The target is the Complex 1 LYR protein domain-containing protein from the Closterium peracerosum-strigosum-littorale complex.

Target sequence, possibly a single domain: MPPPAPAQVLSLYRTLLREARRFQNYNIRHYAARRIHEGFAENRGMADPVKVEAAYEEGVRSLAVVRRQVVVCNMYAAPQPSVMEVDQPMARHSS

Starting nanobody, numbered sequentially rather than by an antibody scheme: QVQLVESGGGLVQAGGSLRLSCTASGYISEIDIMAWYRQAPGKERELVAAILRGGLPLYADSVKGRFTISRDNTKNTVSLQMDSLKPEDTAVYYCNAFTADIRYPGTQDFWGQGTQVTVSS

Predicted complex (target, then binder):
Amino acid sequence: MPPPAPAQVLSLYRTLLREARRFQNYNIRHYAARRIHEGFAENRGMADPVKVEAAYEEGVRSLAVVRRQVVVCNMYAAPQPSVMEVDQPMARHSS
Amino acid sequence: QVQLVESGGGLVQAGGSLRLSCTASGYISEIDIMAWYRQAPGKERELVAAILRGGLPLYADSVKGRFTISRDNTKNTVSLQMDSLKPEDTAVYYCNAFTADIRYPGTQDFWGQGTQVTVSS
């Protein structure tokens, strides 16, 4: 199973950060960016290919969620009738 | 505006080592990616190595185990230690920086002018 190419990892990382930038709410925007940086962090200066592949796969899943959350959260950032569906967490899987 | 200044290129014999350095200057608070690309005559520019803000390094297969990328976030400086150099590593090496910081809207990719690395047999 081939690991993602470095260019694919970079492209995903750039895309995630650009999408997170689209949150109008400062706190949500900052939180989203922080989570992206943490997902691609490494303290030892060397990348374990298994960890890089895992970060990439999680980033792909997260991109779809971030895109949906941007749309939802920005709907509630404008003056509109109140809806009790704000900052909904990602769907969770126990596995 | 952001300017990238490369240094450290030159001529070296095969098996030798070089260390490239690049410093980002100007108004930029956070750099999310610092990277090195290279372009040999008659070839397309290719990624050599990148390092993400959190320290995750990425390497092209052709340089894994021979090149080491590192960055100093306090100085916005990236370095590329190139060991066991081969004639195939001969190219112009370009520094690249990327930021998604919302305080700087618009194009967030910045490039250096390039530095020549030549590896002789």

Every structure and binding outcome here was predicted by computation, and none was measured.

## Step 1: L56M/T107A

With L56M/T107A, predicted binding to the target rose. In the binder's CDR2, L56 had rested against target F40, E42 and A47. The longer, flexible methionine kept F40 and exchanged the others for V52, a plausible hydrophobic match. Binder L58 also reached V52, Y59 met target A47, and D32 gained a hydrogen bond to target H37. Position 107 in CDR3 made no lasting contact before or after, but neither mutation was tested alone. Both entered the working design.

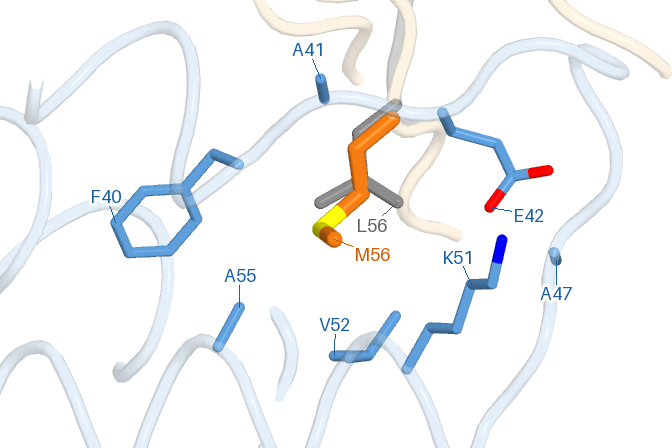
L56M near target F40, A47 and V52, with the old side chain gray, the new one orange and target residues blue. Only one of the repeated predictions is pictured each time, with dashes for its possible hydrogen bonds; the description keeps to bonds found in a majority of the models.

## Step 2: P105S

P105S amounted to a neutral change in predicted binding. This CDR3 proline had only grazed target R21, and serine found no steady partner. Small gains and losses around target R21 and H37 may have cancelled out. The working design kept proline.

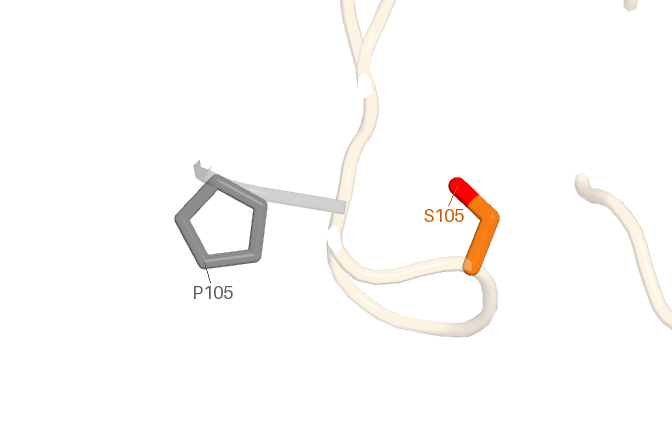
P105S, with the old binder overlaid on the new pose and no target residue close enough to draw.

## Step 3: L58M/I102F

Introduced into the working design, L58M/I102F was a large setback for modelled binding. Binder M58 kept target V9 and L10 and added P6, but lost V52, while F102 in CDR3 touched target R29 as isoleucine had. Binder M56 also left V52, and G54 lost its backbone hydrogen bond to target E42, suggesting that CDR2 sat less well. The pair was dropped.

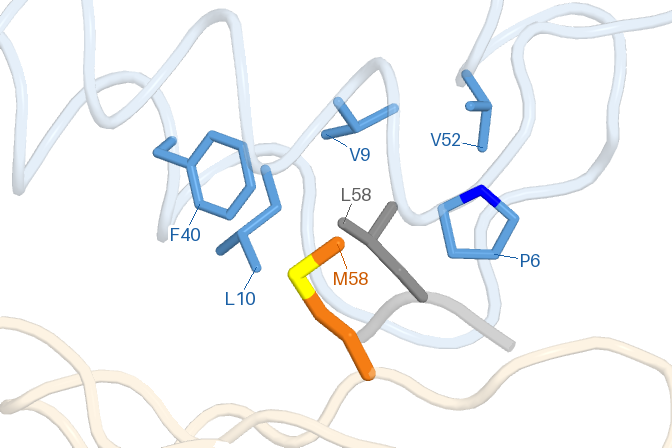
L58M among target P6, V9, L10 and V52.

## Step 4: D32I/R53L/Y104D

For the binder carrying D32I/R53L/Y104D, predicted association was strongly disfavored relative to the working design. Binder D32 had hydrogen-bonded to target H37, R53 had leaned on that histidine, and Y104 had brushed target R21. Removing the polar partners of H37 may have hurt, but the variant could not be placed reliably, so its contacts offered no explanation. It was discarded.

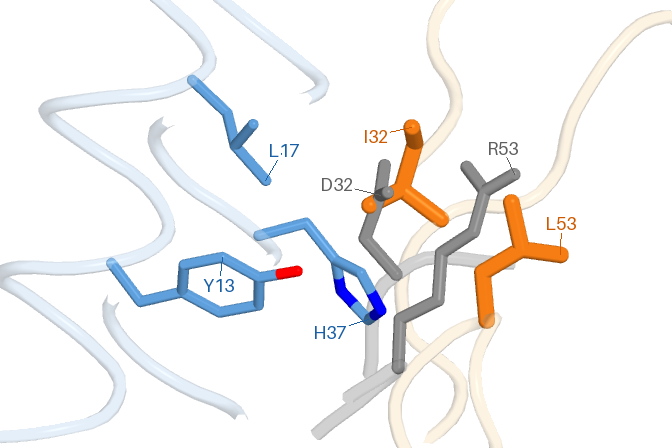
D32I and R53L with target Y13, L17 and H37.

## Step 5: L52P/G54N/P57K

The computed affinity of L52P/G54N/P57K was far lower than that of the working design. Binder P52 held target Y13 but lost F40, N54 lacked glycine's backbone bond to target E42, and K57 gave up proline's contacts with target E42, G45, M46 and A47. Moving prolines and replacing a glycine probably reshaped CDR2. None was kept.

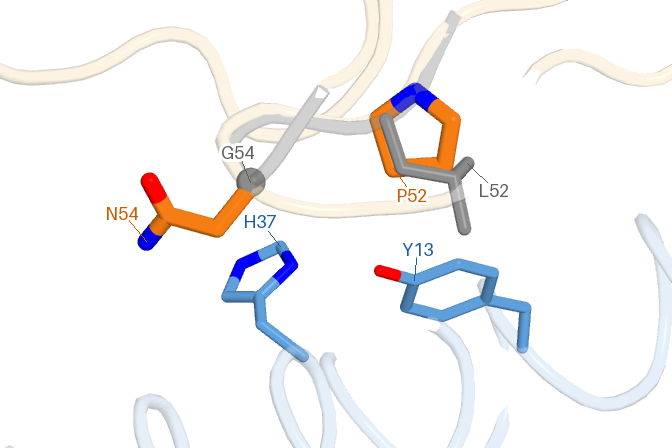
G54N and L52P near target Y13 and H37, with the old binder overlaid on the new pose.

## Step 6: I33F/G54S/Y104F

With I33F/G54S/Y104F, modelled binding dropped. In CDR1, the bulkier F33 touched the same target residues as isoleucine: L10, Y13 and R14. Binder S54 met target A41 but lost the E42 bond, and binder P57 and Y59 left target A47. Gains such as a backbone hydrogen bond from binder F104 to target R21 apparently did not compensate, and the working design stood.

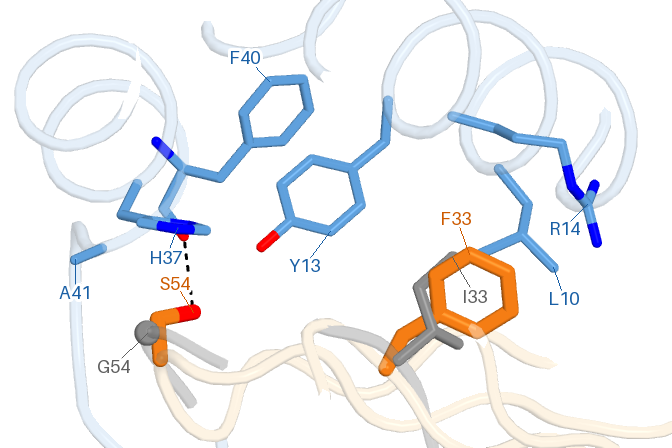
I33F and G54S with target L10, Y13, R14 and A41.

## Step 7: Y59G/D101E/I102M

Overall, Y59G/D101E/I102M was predicted to be neutral. Removing the ring of binder Y59 cost its contact with target A47. In CDR3, E101 gained a backbone hydrogen bond to target R21, and M102 reached R21 as well as R29. Gains in one loop may have offset losses in the other. The mutations were not adopted.

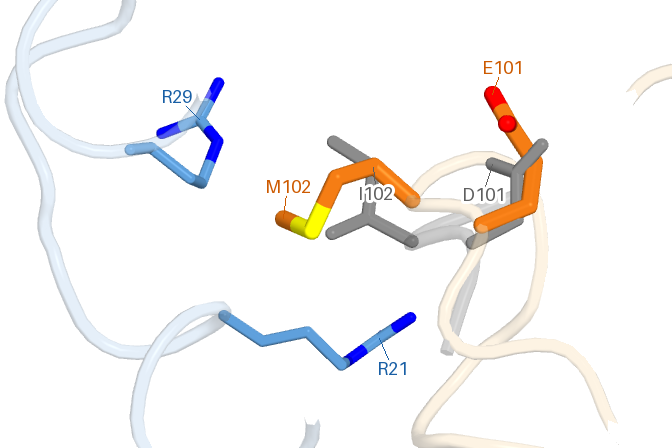
I102M and D101E beside target R21 and R29.

## Step 8: P57I/I102F/Y104L

Introduced together, P57I/I102F/Y104L improved predicted binding. Where binder I102 had touched only target R29, the broad ring of F102 lay against R21, R29, H30 and A33, plausibly suiting the flat faces of arginine and histidine. The backbones of binder L104 and P105 hydrogen-bonded to R21. Binder I57 kept target M46 and A47, though not E42 or G45. No mutation could be credited individually, and all three joined the working design.

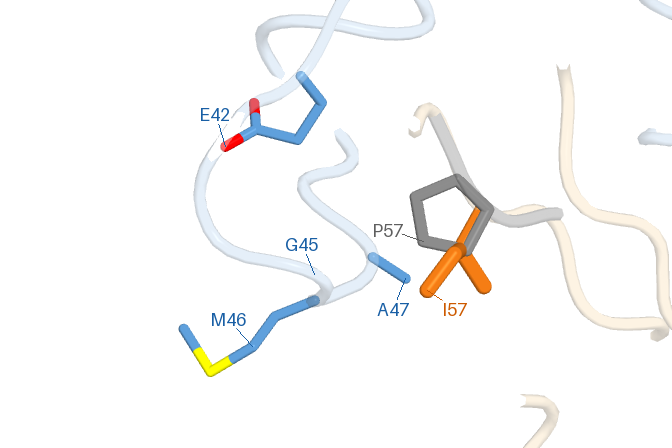
P57I beside target E42, G45, M46 and A47.

## Step 9: G54L

With G54L, association was disfavored in the prediction. Binder L54 touched target H37, E38 and A41 and made a backbone hydrogen bond to R44. However, the E42 bond vanished, binder I57 left target M46 and A47, and M56 left target V52. This single mutation suggested that glycine lets CDR2 sit close to the target's loop, a fit worth more than the added contacts. Glycine stayed.

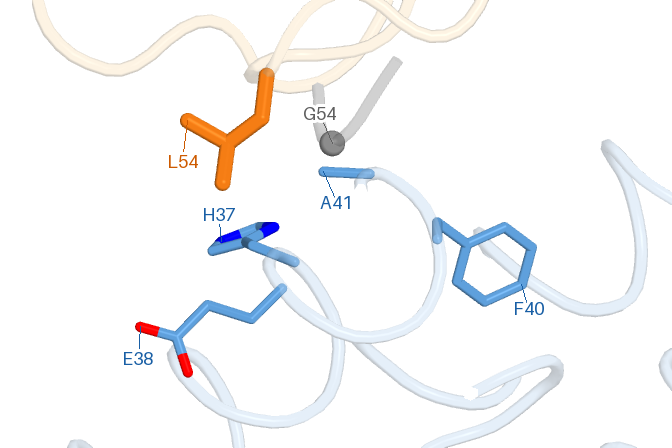
G54L against target H37, E38, F40 and A41.

## Step 10: L58F/L104Y

The expected affinity of L58F/L104Y was much lower than the working design's. Restoring tyrosine at binder position 104 preserved the backbone bond to target R21. Binder F58 gained target P6 but lost V52, and the bond from binder G54 to target E42 broke. A rigid ring may fit poorly at 58, although it was not tested alone. Both mutations were rejected.

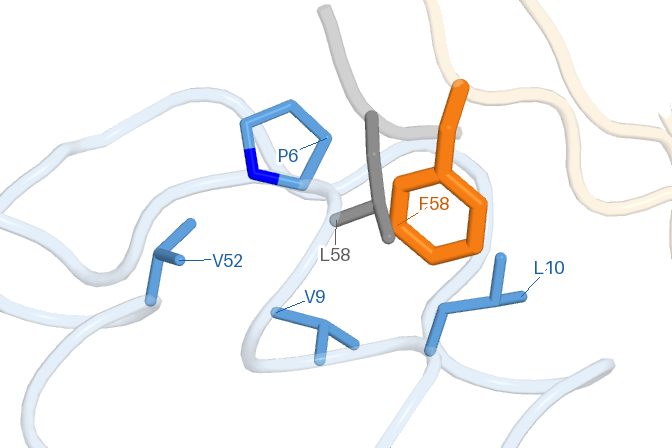
L58F with target P6, V9, L10 and V52.

## Step 11: D32L/D101N

With D32L/D101N, predicted binding fell sharply. Binder D32 had contacted target L17 and hydrogen-bonded to H37, while the backbone of D101 had bonded to target R21. A leucine side chain cannot hydrogen-bond, but no trustworthy arrangement of the complex emerged, leaving the cause uncertain. The working design retained both aspartates.

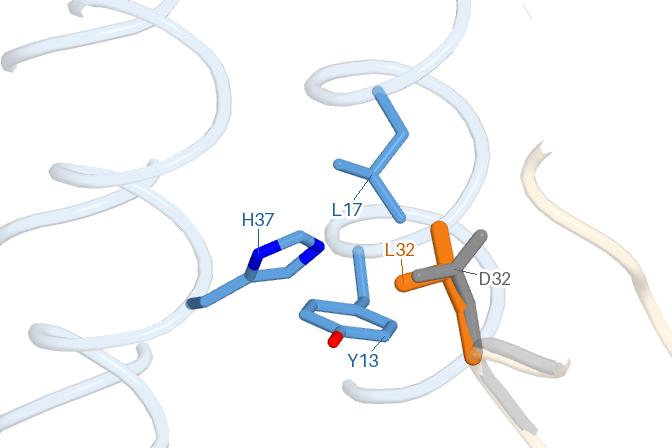
D32L near target Y13, L17 and H37, with the variant overlaid on the earlier design's pose.

## Step 12: L58M

L58M on its own was a predicted improvement. Binder M58 added target P6 while retaining leucine's contacts with V9, L10 and V52, its flexible chain apparently spanning this nonpolar patch. It entered the working design.

In step 3, the same methionine, also alongside F102, had lost V52 and the design had fared far worse. The two binders differed only by P57I/Y104L, so a mutation's value can depend on the surrounding sequence.

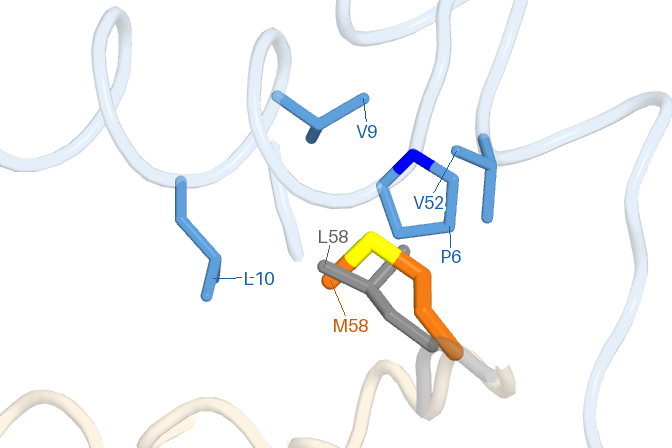
L58M beside target P6, V9, L10 and V52.

## Step 13: M56G/F102D/G106E

Added to this binder, M56G/F102D/G106E was a major setback for computed binding. Binder M56 had been nestled among target F40, K51, V52 and A55, and glycine lost them all. Binder D102 formed a salt bridge with target R29 and a hydrogen bond to H30, but gave up R21 and A33. Binder position 106 still only skimmed R21. The new polar bonds seemingly could not replace the lost packing, and the variant was set aside.

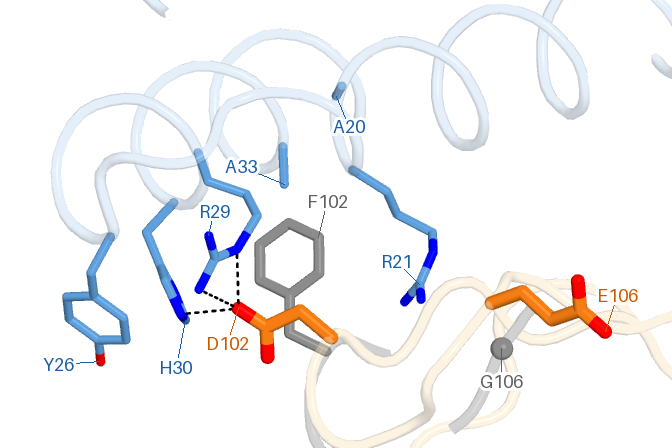
F102D and G106E with target R21, R29, H30 and A33.

## Step 14: L104E/D109E

For L104E/D109E, modelled association was heavily disfavored. Binder E104 kept the backbone bond to target R21. Binder D109 had formed salt bridges with target R14 and R18, whereas the longer E109 held only R14, so conserving charge did not conserve the pairing. CDR2 also lost contacts with target A47 and A55. Either mutation could have been responsible, and neither was kept.

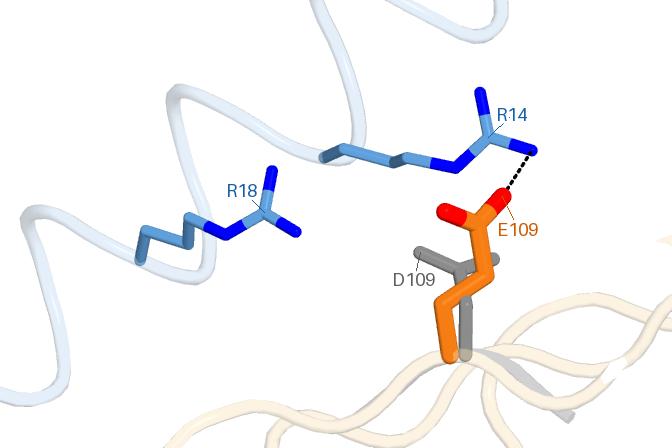
D109E beside target R14 and R18.

## Step 15: D32H/I57V

The predicted affinity of D32H/I57V was far below that of the working design. Binder H32 still touched target L17 but lacked the hydrogen bond to H37. Binder V57, one carbon smaller than isoleucine, no longer held target G45, M46 or A47. Both losses may have mattered, and the working design was unchanged.

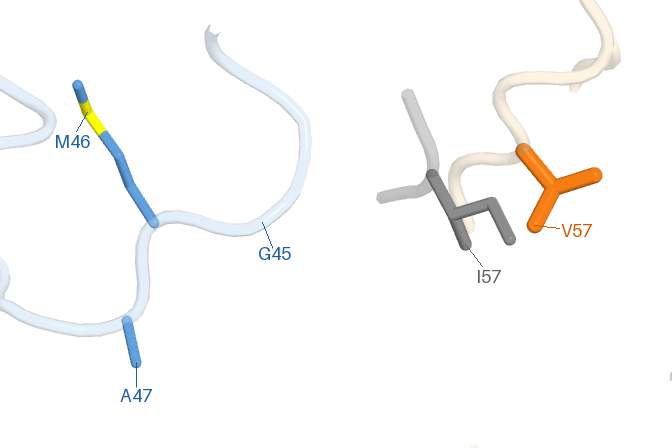
I57V near target G45, M46 and A47.

## Step 16: I33Q/I57H/A107Q

With I33Q/I57H/A107Q, computed binding dropped steeply. Binder Q33 kept target L10 and hydrogen-bonded to R14, but lost Y13. Binder H57 let go of target G45, M46 and A47, and Q107 lost the contact alanine had by then made with target R18. Polar side chains seemed poor substitutes for nonpolar packing, though their effects could not be separated. None was carried forward.

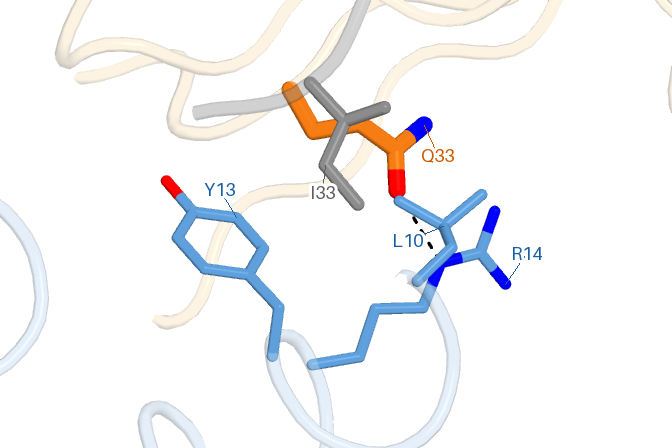
I33Q with target L10, Y13 and R14.

## The resulting design

The best design came from step 12. It carried L56M/P57I/L58M/I102F/Y104L/T107A and was predicted to bind far better than the starting nanobody.

Final sequence: QVQLVESGGGLVQAGGSLRLSCTASGYISEIDIMAWYRQAPGKERELVAAILRGGMIMYADSVKGRFTISRDNTKNTVSLQMDSLKPEDTAVYYCNAFTADFRLPGAQDFWGQGTQVTVSS

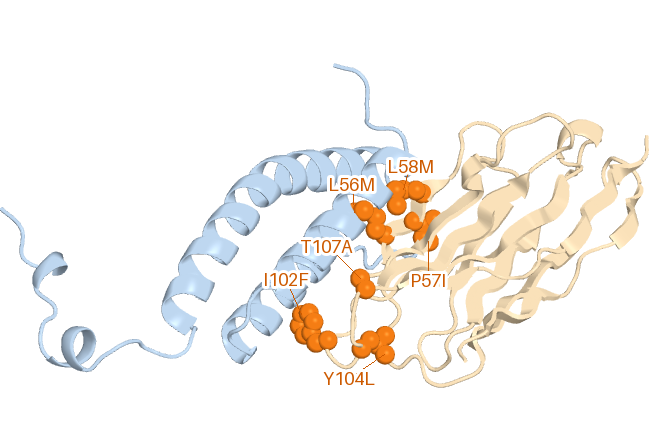
The final complex, with the target pale blue, the binder pale orange and the mutated side chains as orange spheres.

The predictions favored a hydrophobic CDR2, with methionine at 56 against target F40 and V52, isoleucine at 57 along the target loop from G45 to A47, and methionine at 58 between target P6, V9, L10 and V52. They also favored glycine at 54, its backbone bonded to target E42. In CDR1, the preferred design kept aspartate at 32 for target H37 and isoleucine at 33 for target L10, Y13 and R14.

CDR3 faced the target's arginines. There the favored combination was phenylalanine at 102 against target R21, R29, H30 and A33, leucine at 104 within a stretch of backbone bonded to R21, and aspartate at 109 pairing with target R14 and R18.

The predictions argued against replacing binder G54 or D32, stripping the side chain from 56, placing a ring at 58, lengthening D109, or making the packing positions polar. Apart from G54L, these warnings came from combined mutations and remain tentative. Most setbacks loosened CDR2's hold on target V52 or the loop from E42 to A47, and new contacts elsewhere did not rescue their predicted binding.